Biochemist: Which surface of the target does the binder cover? The target is a RecG wedge domain-containing protein from an Alphaproteobacteria bacterium, and the binder is a 64-residue minibinder.

Target sequence: MRPAILDKLFAPATVLPGIGSQLAKLFERLAGPLVLDLLWHLPTGLVDRRSSPPISALERDQIATLAVRVEAHQPGHGRRPSRVLCTDNTGTLTLVYFNVRGDQLARLLPIGAERVVSGRVELYNGMPQIAHPDLVLRPDELDRLKPIEPVYPLTGGLSPRVVQKAVEGALDRVSALPEWIDPGLRERRSWPHWEEAVHQVHAPGAEADVLPTTPARERLL

Starting binder: DEELEDMEMMSRFFNHQYSQLPEEKREDFYEAYYELLAELREDEGFTVEAFYRRLNEVYEELRQ

Predicted structure:
């Protein structure tokens, strides 16, 4: 028997914005049919974008987030990728793009512009490159940079963006519950503590936050 | 821009799975990623959702 305070979370996932019957079938395969099931769909990893070494100190396979200036474009032809050369005055970083038109790259990475780029570093003949950077931000867009991003398990047909939006919708429903909960139960410490734990699990601050033994996961599990 | 946002999310998805593969399998995965990106560009009927599904199928085959 479920606690009465959770009745709103036992609603079908279709109550969440943007989730129709087709997406609901995919979410049922992934996690289950209810809003509560999405809250229990816990991240299994994270992307840590906090490392920001100079280009000269980039290492193979690290995730790095760098401020760079765009110096040149080398357009691709056929299957040859386009390359965008960037600098931070310690070296040259190449951004490699296989499926982006030259006019799109010119708007994203104008020659002479400053950008913040983030992605996995590769070393080719000792030269650093990032293929299809995860992020390319203007300096005035730094508020869009999440230093730590959760990674969720997926099923075929669901993109990371759709899963992230669904989890956010479920979290918004948790945040709205204080208005619906019996006042006596809400004043007990269990609900505020539980709400904080649910949000913490889906917005981890470090790798330890995604381990089964973190305090937030223990409170939920 | 939706197209640029999709590129950012595809890159994040790819890099996560790539890092989970044994080093000897990573080049094959990278080549599959490139082929799927080419298909997404060339076939208007090929959706972003299908891209993620097909890439994940390749990932599961490679990590076995």
């Amino acid at each position: 028997m479920r606690p009465a305070i959770l009745d709103k979370l036992f609603a079908p996932a279709t109550v969440l914005p943007g989730i129709g019957s087709q997406l609901a079938k995919l979410f049922e395969r992934l996690a289950g049919p209810l809003v509560l099931d999405l809250l229990w769909h816990l991240p299994t990893g994270l992307v840590d974008r906090r490392s920001s070494p100079p280009i000269s100190a980039l290492e193979r396979d690290q995730i790095a987030t760098l401020a760079v200036r765009v110096e040149a474009h080398q357009p691709g032809h056929g299957r040859r990728p386009s390359r965008v050369l960037c600098t931070d005055n310690t070296g040259t970083l190449t951004l490699v793009y296989f499926n982006v038109r030259g006019d799109q790259l010119a708007r994203l990475l104008p020659i002479g512009a400053e950008r913040v780029v983030s992605g996995r570093v590769e070393l080719y003949n000792g030269m650093p490159q990032i293929a299809h950077p995860d992020l390319v931000l203007r300096p005035d867009e730094l508020d869009r940079l999440k230093p730590i991003e959760p990674v969720y398990p997926l099923t075929g047909g669901l993109s990371p963006r759709v899963v992230q939006k669904a989890v956010e919708g479920a979290l918004d429903r948790v945040s709205a519950l204080p208005e619906w909960i019996d006042p006596g139960l809400r004043e007990r410490r269990s609900w505020p503590h539980w709400e904080e734990a649910v949000h913490q699990v889906h917005a981890p601050g470090a790798e330890a936050d995604v381990l089964p033994t973190t305090p937030a996961r223990e409170r939920l599990l | 821009d939706e197209e640029l946002e999709d590129m950012e999310m595809m890159s994040r998805f790819f890099n996560h799975q790539y890092s989970q593969l044994p080093e000897e399998k990573r080049e094959d995965f990278y080549e599959a990623y490139y082929e799927l990106l080419a298909e997404l560009r060339e076939d208007e009927g090929f959706t972003v959702e299908a891209f993620y599904r097909r890439l994940n199928e390749v990932y599961e085959e490679l990590r076995q």

Structural biologist: The binder's first helix runs from target Q104 and L108, across H132, D134 and L135, to L154, P160 and R161. Its second helix meets the F98–N99 loop, and its third lies near G157 and S159. Every structure and outcome here comes from computation, with no affinity measured.

Biochemist: In the first trial, would you class M9L as affinity-enhancing, affinity-reducing or neutral?

Structural biologist: Neutral, by prediction. In helix 1, M9 rests against target P160 and R161, while leucine lies against S159. Neighbouring contacts shift, but exchanging these hydrophobic side chains brings no net gain. The starting design remains the incumbent, our best so far.

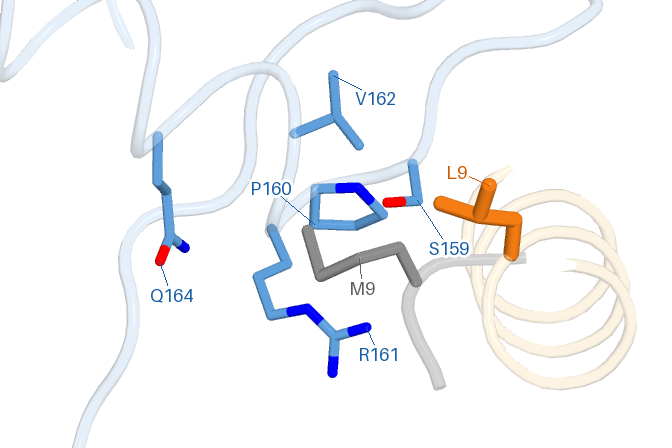
M9L near target S159, P160 and R161, with the old side chain gray, the new one orange and target residues blue. In every panel, a dashed line is a polar contact in that particular model; the text goes by what most predictions agree on, which may be fewer bonds.

Biochemist: How does Y18F affect affinity?

Structural biologist: It has no discernible predicted effect. Either ring, in helix 1, lies against target R120, and phenylalanine also reaches D61. The hydroxyl seems dispensable, and the incumbent stays.

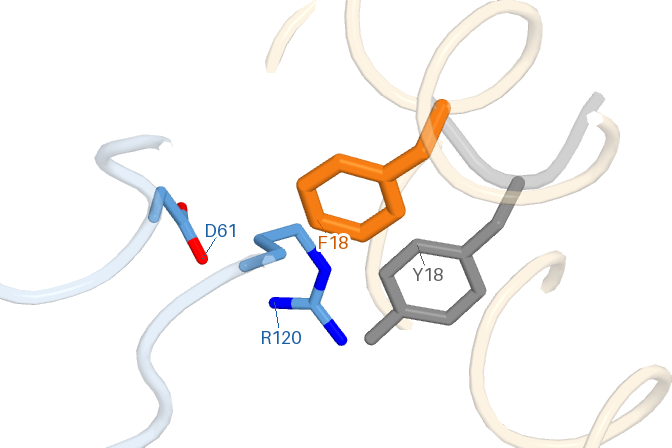
Y18F beside target D61 and R120.

Biochemist: Is F13Y+L37Q a stronger binder than the incumbent?

Structural biologist: No, it is predicted to be equivalent. Tyrosine keeps F13's contacts with target L154 and P160. In helix 2, glutamine gives up L37's backbone hydrogen bond to target N99 and only skims H132. The pair is tolerated but not kept.

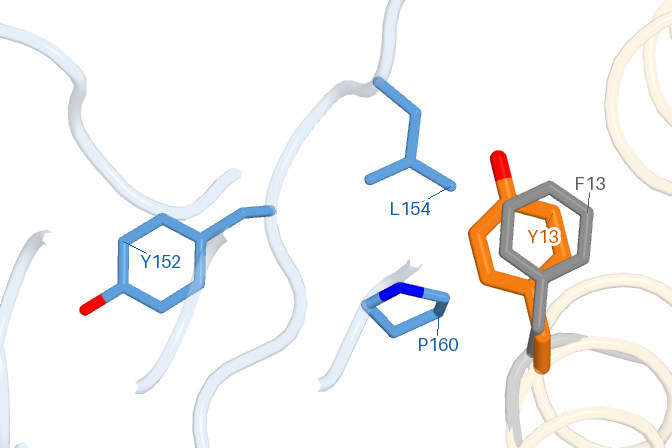
F13Y beside target Y152, L154 and P160.

Biochemist: Does E8Q+L37M leave binding better or worse?

Structural biologist: Better, in the model, and both substitutions carry forward. E8 lies against target D134 and L135, whereas glutamine only brushes that region. M37 also makes lighter contact than leucine with N99 and H132. Those contacts don't explain the gain. Removing a negative charge beside D134 may help, but neither substitution is isolated.

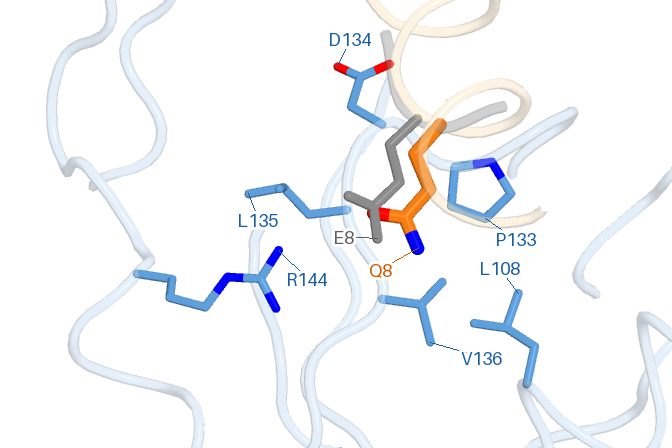
E8Q near target L108, D134, L135 and V136.

Biochemist: Is the effect of F13K+Y33Q positive, negative or null?

Structural biologist: Strongly negative for predicted affinity, with no reliable placement of the binder. The incumbent, which stays, has F13 against target L154 and P160, and Y33 of helix 2 against H132. Both rings go at once, so blame is uncertain, though a charged lysine plausibly suits that hydrophobic patch less than phenylalanine or tyrosine.

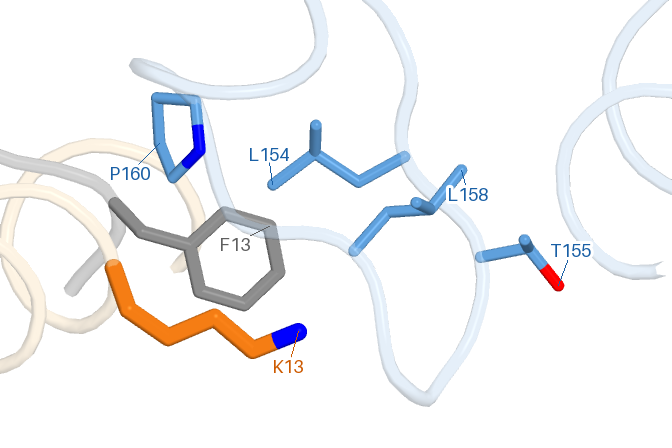
F13K near target L154, L158 and P160.

Biochemist: How would you classify D6F?

Structural biologist: As sharply affinity-reducing in the prediction, so it is dropped. D6, in helix 1, forms a salt bridge with target R161, which phenylalanine cannot do. The variant's position is uncertain, so I can only infer that the lost charge or added bulk is responsible.

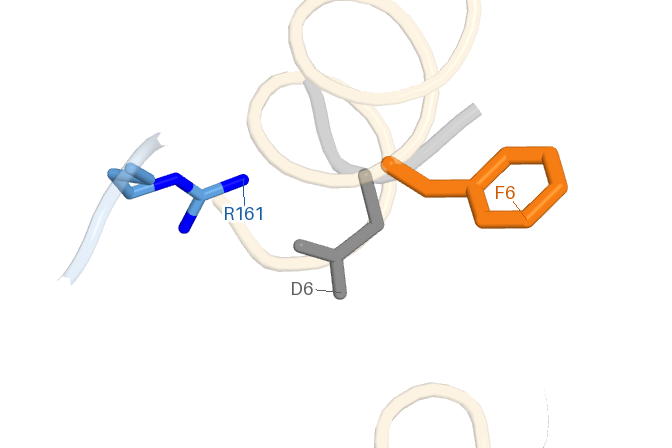
D6F beside target R161, with the variant laid onto the earlier design's pose.

Biochemist: What does R41F+Y52F do to affinity?

Structural biologist: Predicted affinity falls steeply, and the incumbent stands. R41 in helix 2 contacts target N99, and Y52 in helix 3 covers S159 and P160. The variant finds no convincing binding arrangement. A rigid ring may be a poor replacement for arginine beside that polar loop, but this trial cannot separate the substitutions.

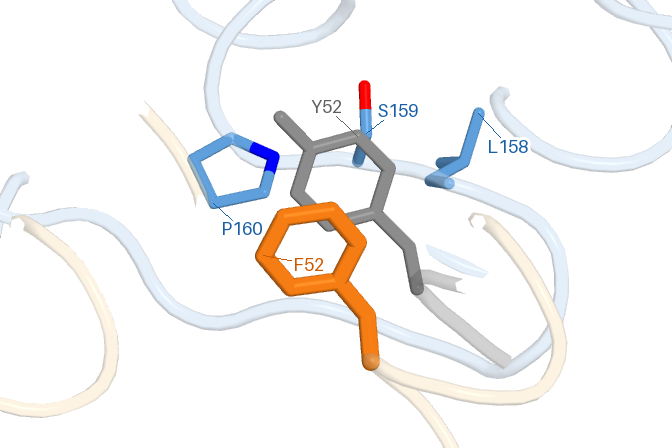
Y52F near target L158, S159 and P160.

Biochemist: Does R41E bind more strongly than the incumbent?

Structural biologist: No, it is predicted to be weaker, and we keep arginine. Glutamate reverses the charge beside target N99, and the model cannot place the binder with confidence. This single substitution shows that position 41 matters, perhaps because it favors a long, positive side chain.

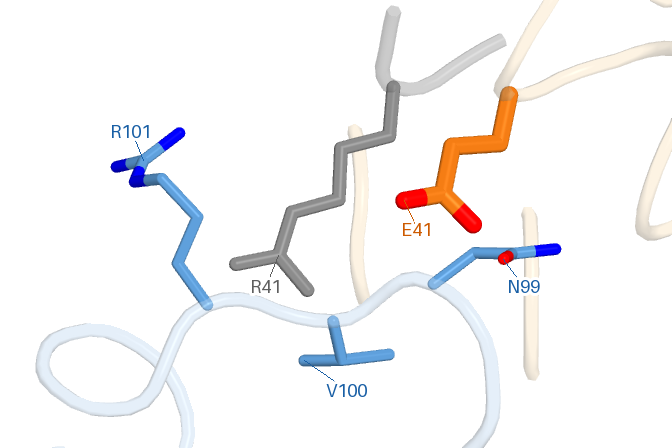
R41E near target N99, V100 and R101.

Biochemist: Is binding better or worse with Q8L?

Structural biologist: Neither; modelled binding looks about equal, and Q8 stays. However, the binder sits differently. Glutamine lightly contacts target L108 and the stretch around D134, whereas leucine meets target L6, W180 and W194. The tie therefore says little about leucine at the original site.

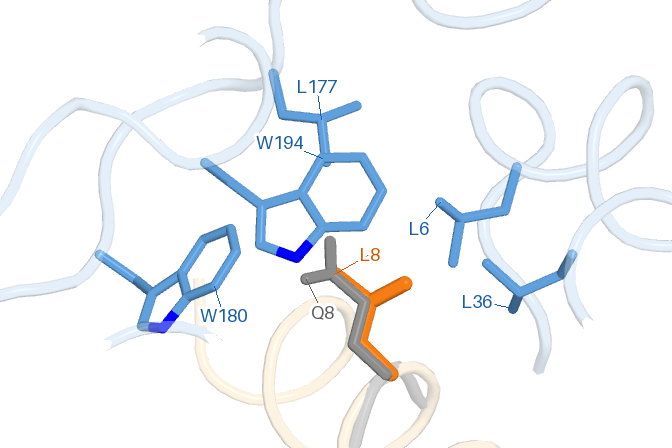
Q8L near target L6, W180 and W194, with the old binder laid onto the new pose.

Biochemist: Is Y33F positive, negative or null for affinity?

Structural biologist: Positive, as computed, and it joins the incumbent. Both rings lie against target H132. With the hydroxyl gone, binder S11 hydrogen-bonds to that histidine's side chain instead of its backbone, and binder E3 and L4 engage target R107. Phenylalanine may let the helices settle more favorably, although binder Y52 loses touch with P160.

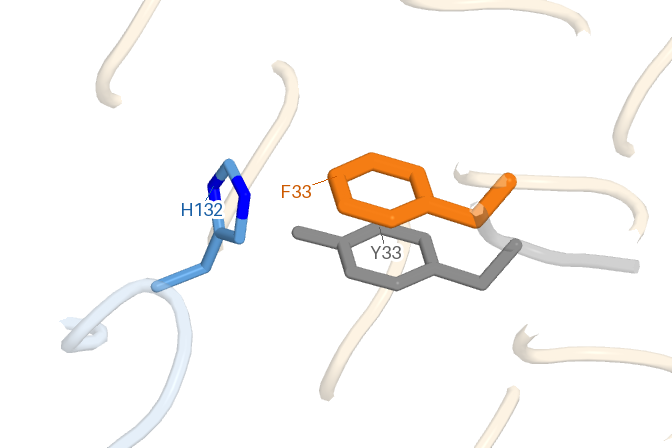
Y33F beside target H132.

Biochemist: Which class does M9D fall into?

Structural biologist: Affinity-enhancing, by prediction, so it is kept. In the incumbent, methionine simply leans against target S159 and R161. Aspartate stays against R161 and adds hydrogen bonds to its backbone and to S159. A short, charged acceptor probably satisfies these donors as neither methionine nor leucine can. Binder D6 also regains its salt bridge with R161.

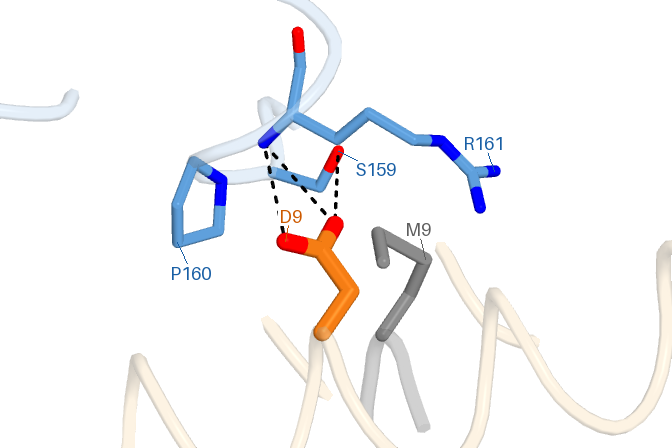
D9 in place of M9, beside target S159, P160 and R161.

Biochemist: How does affinity respond to L4Q+D9N?

Structural biologist: It decreases in the model, and neither substitution is kept. L4 in helix 1 nestles against target Q104, R107 and L108; glutamine retains only L108. Asparagine still touches R161 but loses aspartate's hydrogen bonds. The salt bridges from binder E5 to target R144 and from D6 to R161 also disappear. Either substitution could be responsible.

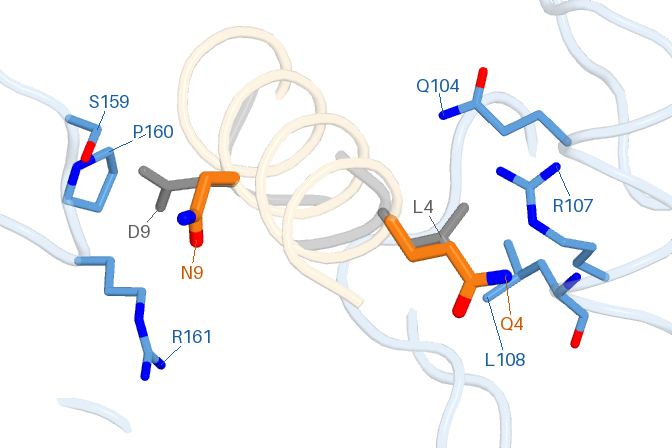
L4Q+D9N near target Q104, R107, L108, S159 and R161.

Biochemist: Is R41K+Y52F stronger than the incumbent?

Structural biologist: Yes, it is predicted to be stronger, and both carry forward. Lysine preserves the positive charge and arginine's current contacts with target N99 and R101. F52 keeps G157 and S159 and also reaches P160, while binder E2 gains a salt bridge with R161. Neither substitution earns sole credit, but Y52F's presence here suggests that R41F was the trouble in the earlier pair.

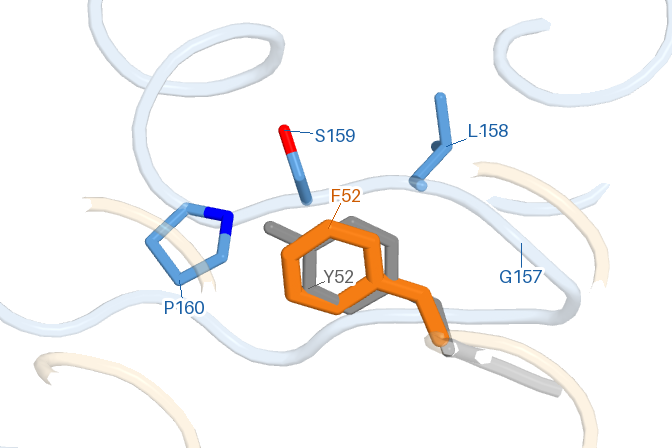
Y52F beside target G157, S159 and P160.

Biochemist: With L4Y+H16Q, does the binder hold the target better or worse than the incumbent does?

Structural biologist: Worse, according to the prediction, so the incumbent stays. Tyrosine keeps target R107 and L108 and hydrogen-bonds to R107, but leaves Q104. Further along helix 1, Q16 contacts target V151 as histidine does. Binder D1 loses its salt bridge with R107, and F52 slips off P160. Those losses may outweigh the new polar contacts, though I cannot assign them to either substitution.

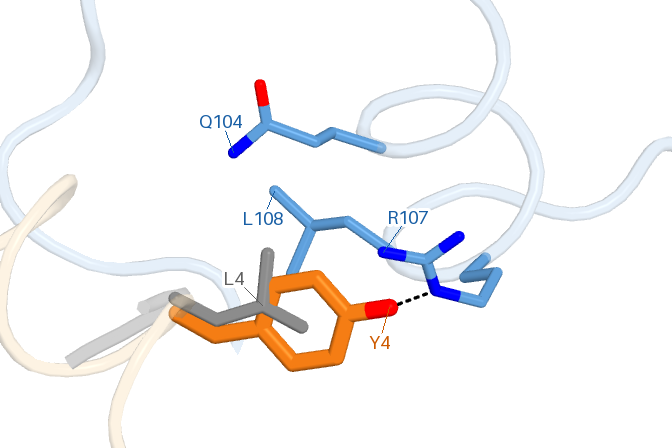
L4Y beside target Q104, R107 and L108.

Biochemist: Is the effect of E5A positive, negative or null?

Structural biologist: Null for predicted affinity, and E5 stays. This helix 1 glutamate pairs with target R144 and lies against R161; alanine loses the salt bridge and merely grazes R161. Evidently a modelled salt bridge can contribute little, perhaps because water competes for both charges.

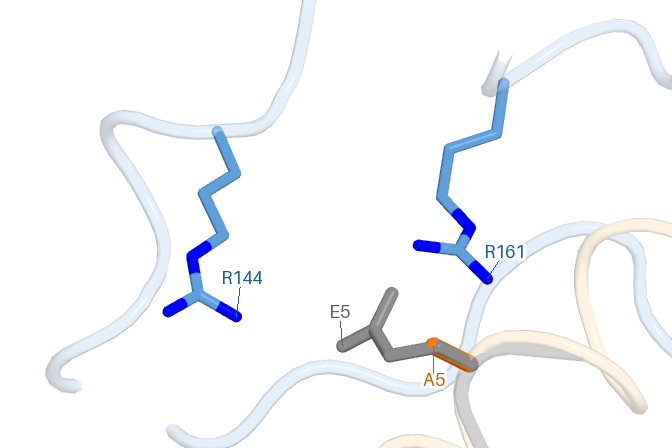
E5A near target R144 and R161.

Biochemist: How do you classify Y18K+Y30F?

Structural biologist: As affinity-enhancing in the model, and both are adopted. Y18 rests against target R120, while lysine only just reaches E122. In helix 2, F30 keeps tyrosine's contact with target F98. A positive charge near E122 or a less polar ring beside F98 could help, but the contacts don't settle it.

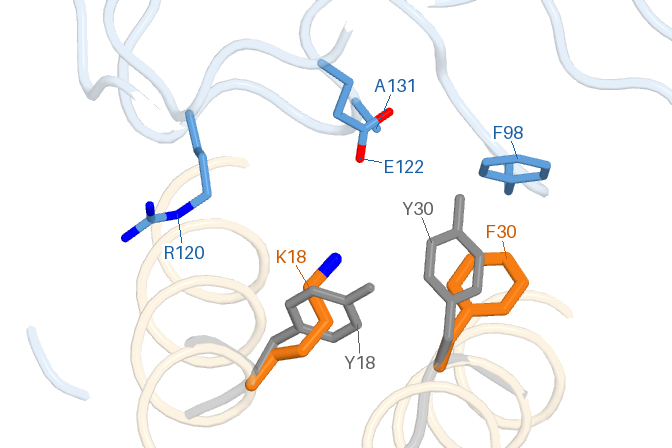
Y18K+Y30F near target F98, R120 and E122.

Biochemist: What is the effect of E31Q on affinity?

Structural biologist: None is discernible in the prediction, so E31 remains. Glutamine gives up this helix 2 residue's salt bridge with target R79 and keeps only a glancing contact. That charge pair also seems expendable.

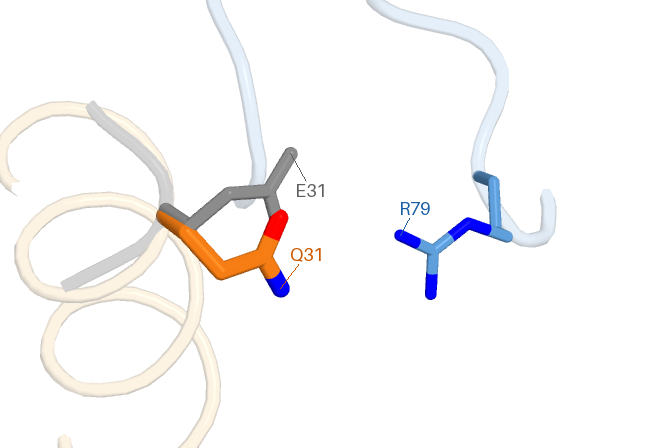
E31Q beside target R79.

Biochemist: Which design is best overall?

Structural biologist: The one carrying E8Q+M9D+Y18K+Y30F+Y33F+L37M+R41K+Y52F. It is predicted to bind far better than the starting design, and its interface is modelled with confidence.

Final binder: DEELEDMQDMSRFFNHQKSQLPEEKREDFFEAFYELMAELKEDEGFTVEAFFRRLNEVYEELRQ

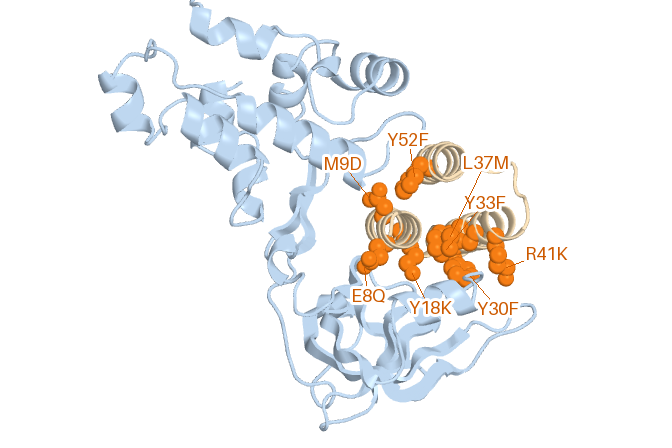
The whole final complex, with the target pale blue, the binder pale orange and side chains that differ from the start as orange spheres.

Biochemist: So what does this target want from a binder?

Structural biologist: The predictions favor acidic residues around target R161: aspartate at binder position 6 for a salt bridge, and at 9 for hydrogen bonds to S159 and the R161 backbone. They also favor phenylalanine at 33 against target H132. Single substitutions support all three choices.

Evidence from paired substitutions is less certain. It favors an aromatic ring at binder position 13 over target L154 and P160, leucine at 4 against Q104, R107 and L108, and a long, positive side chain at 41 beside N99. Phenylalanines at 30 and 52 suit target F98 and P160, while Q8, K18 and M37 belong to improved designs without individual proof of their value.

The predictions argue against phenylalanine at 6, glutamate or probably phenylalanine at 41, and removing the rings at 13 and 33 together. Binder E5 and E31 each look replaceable, so the charge pairs with target R144 and R79 appear to matter less than the acidic contacts around R161 and the rings against H132 and P160.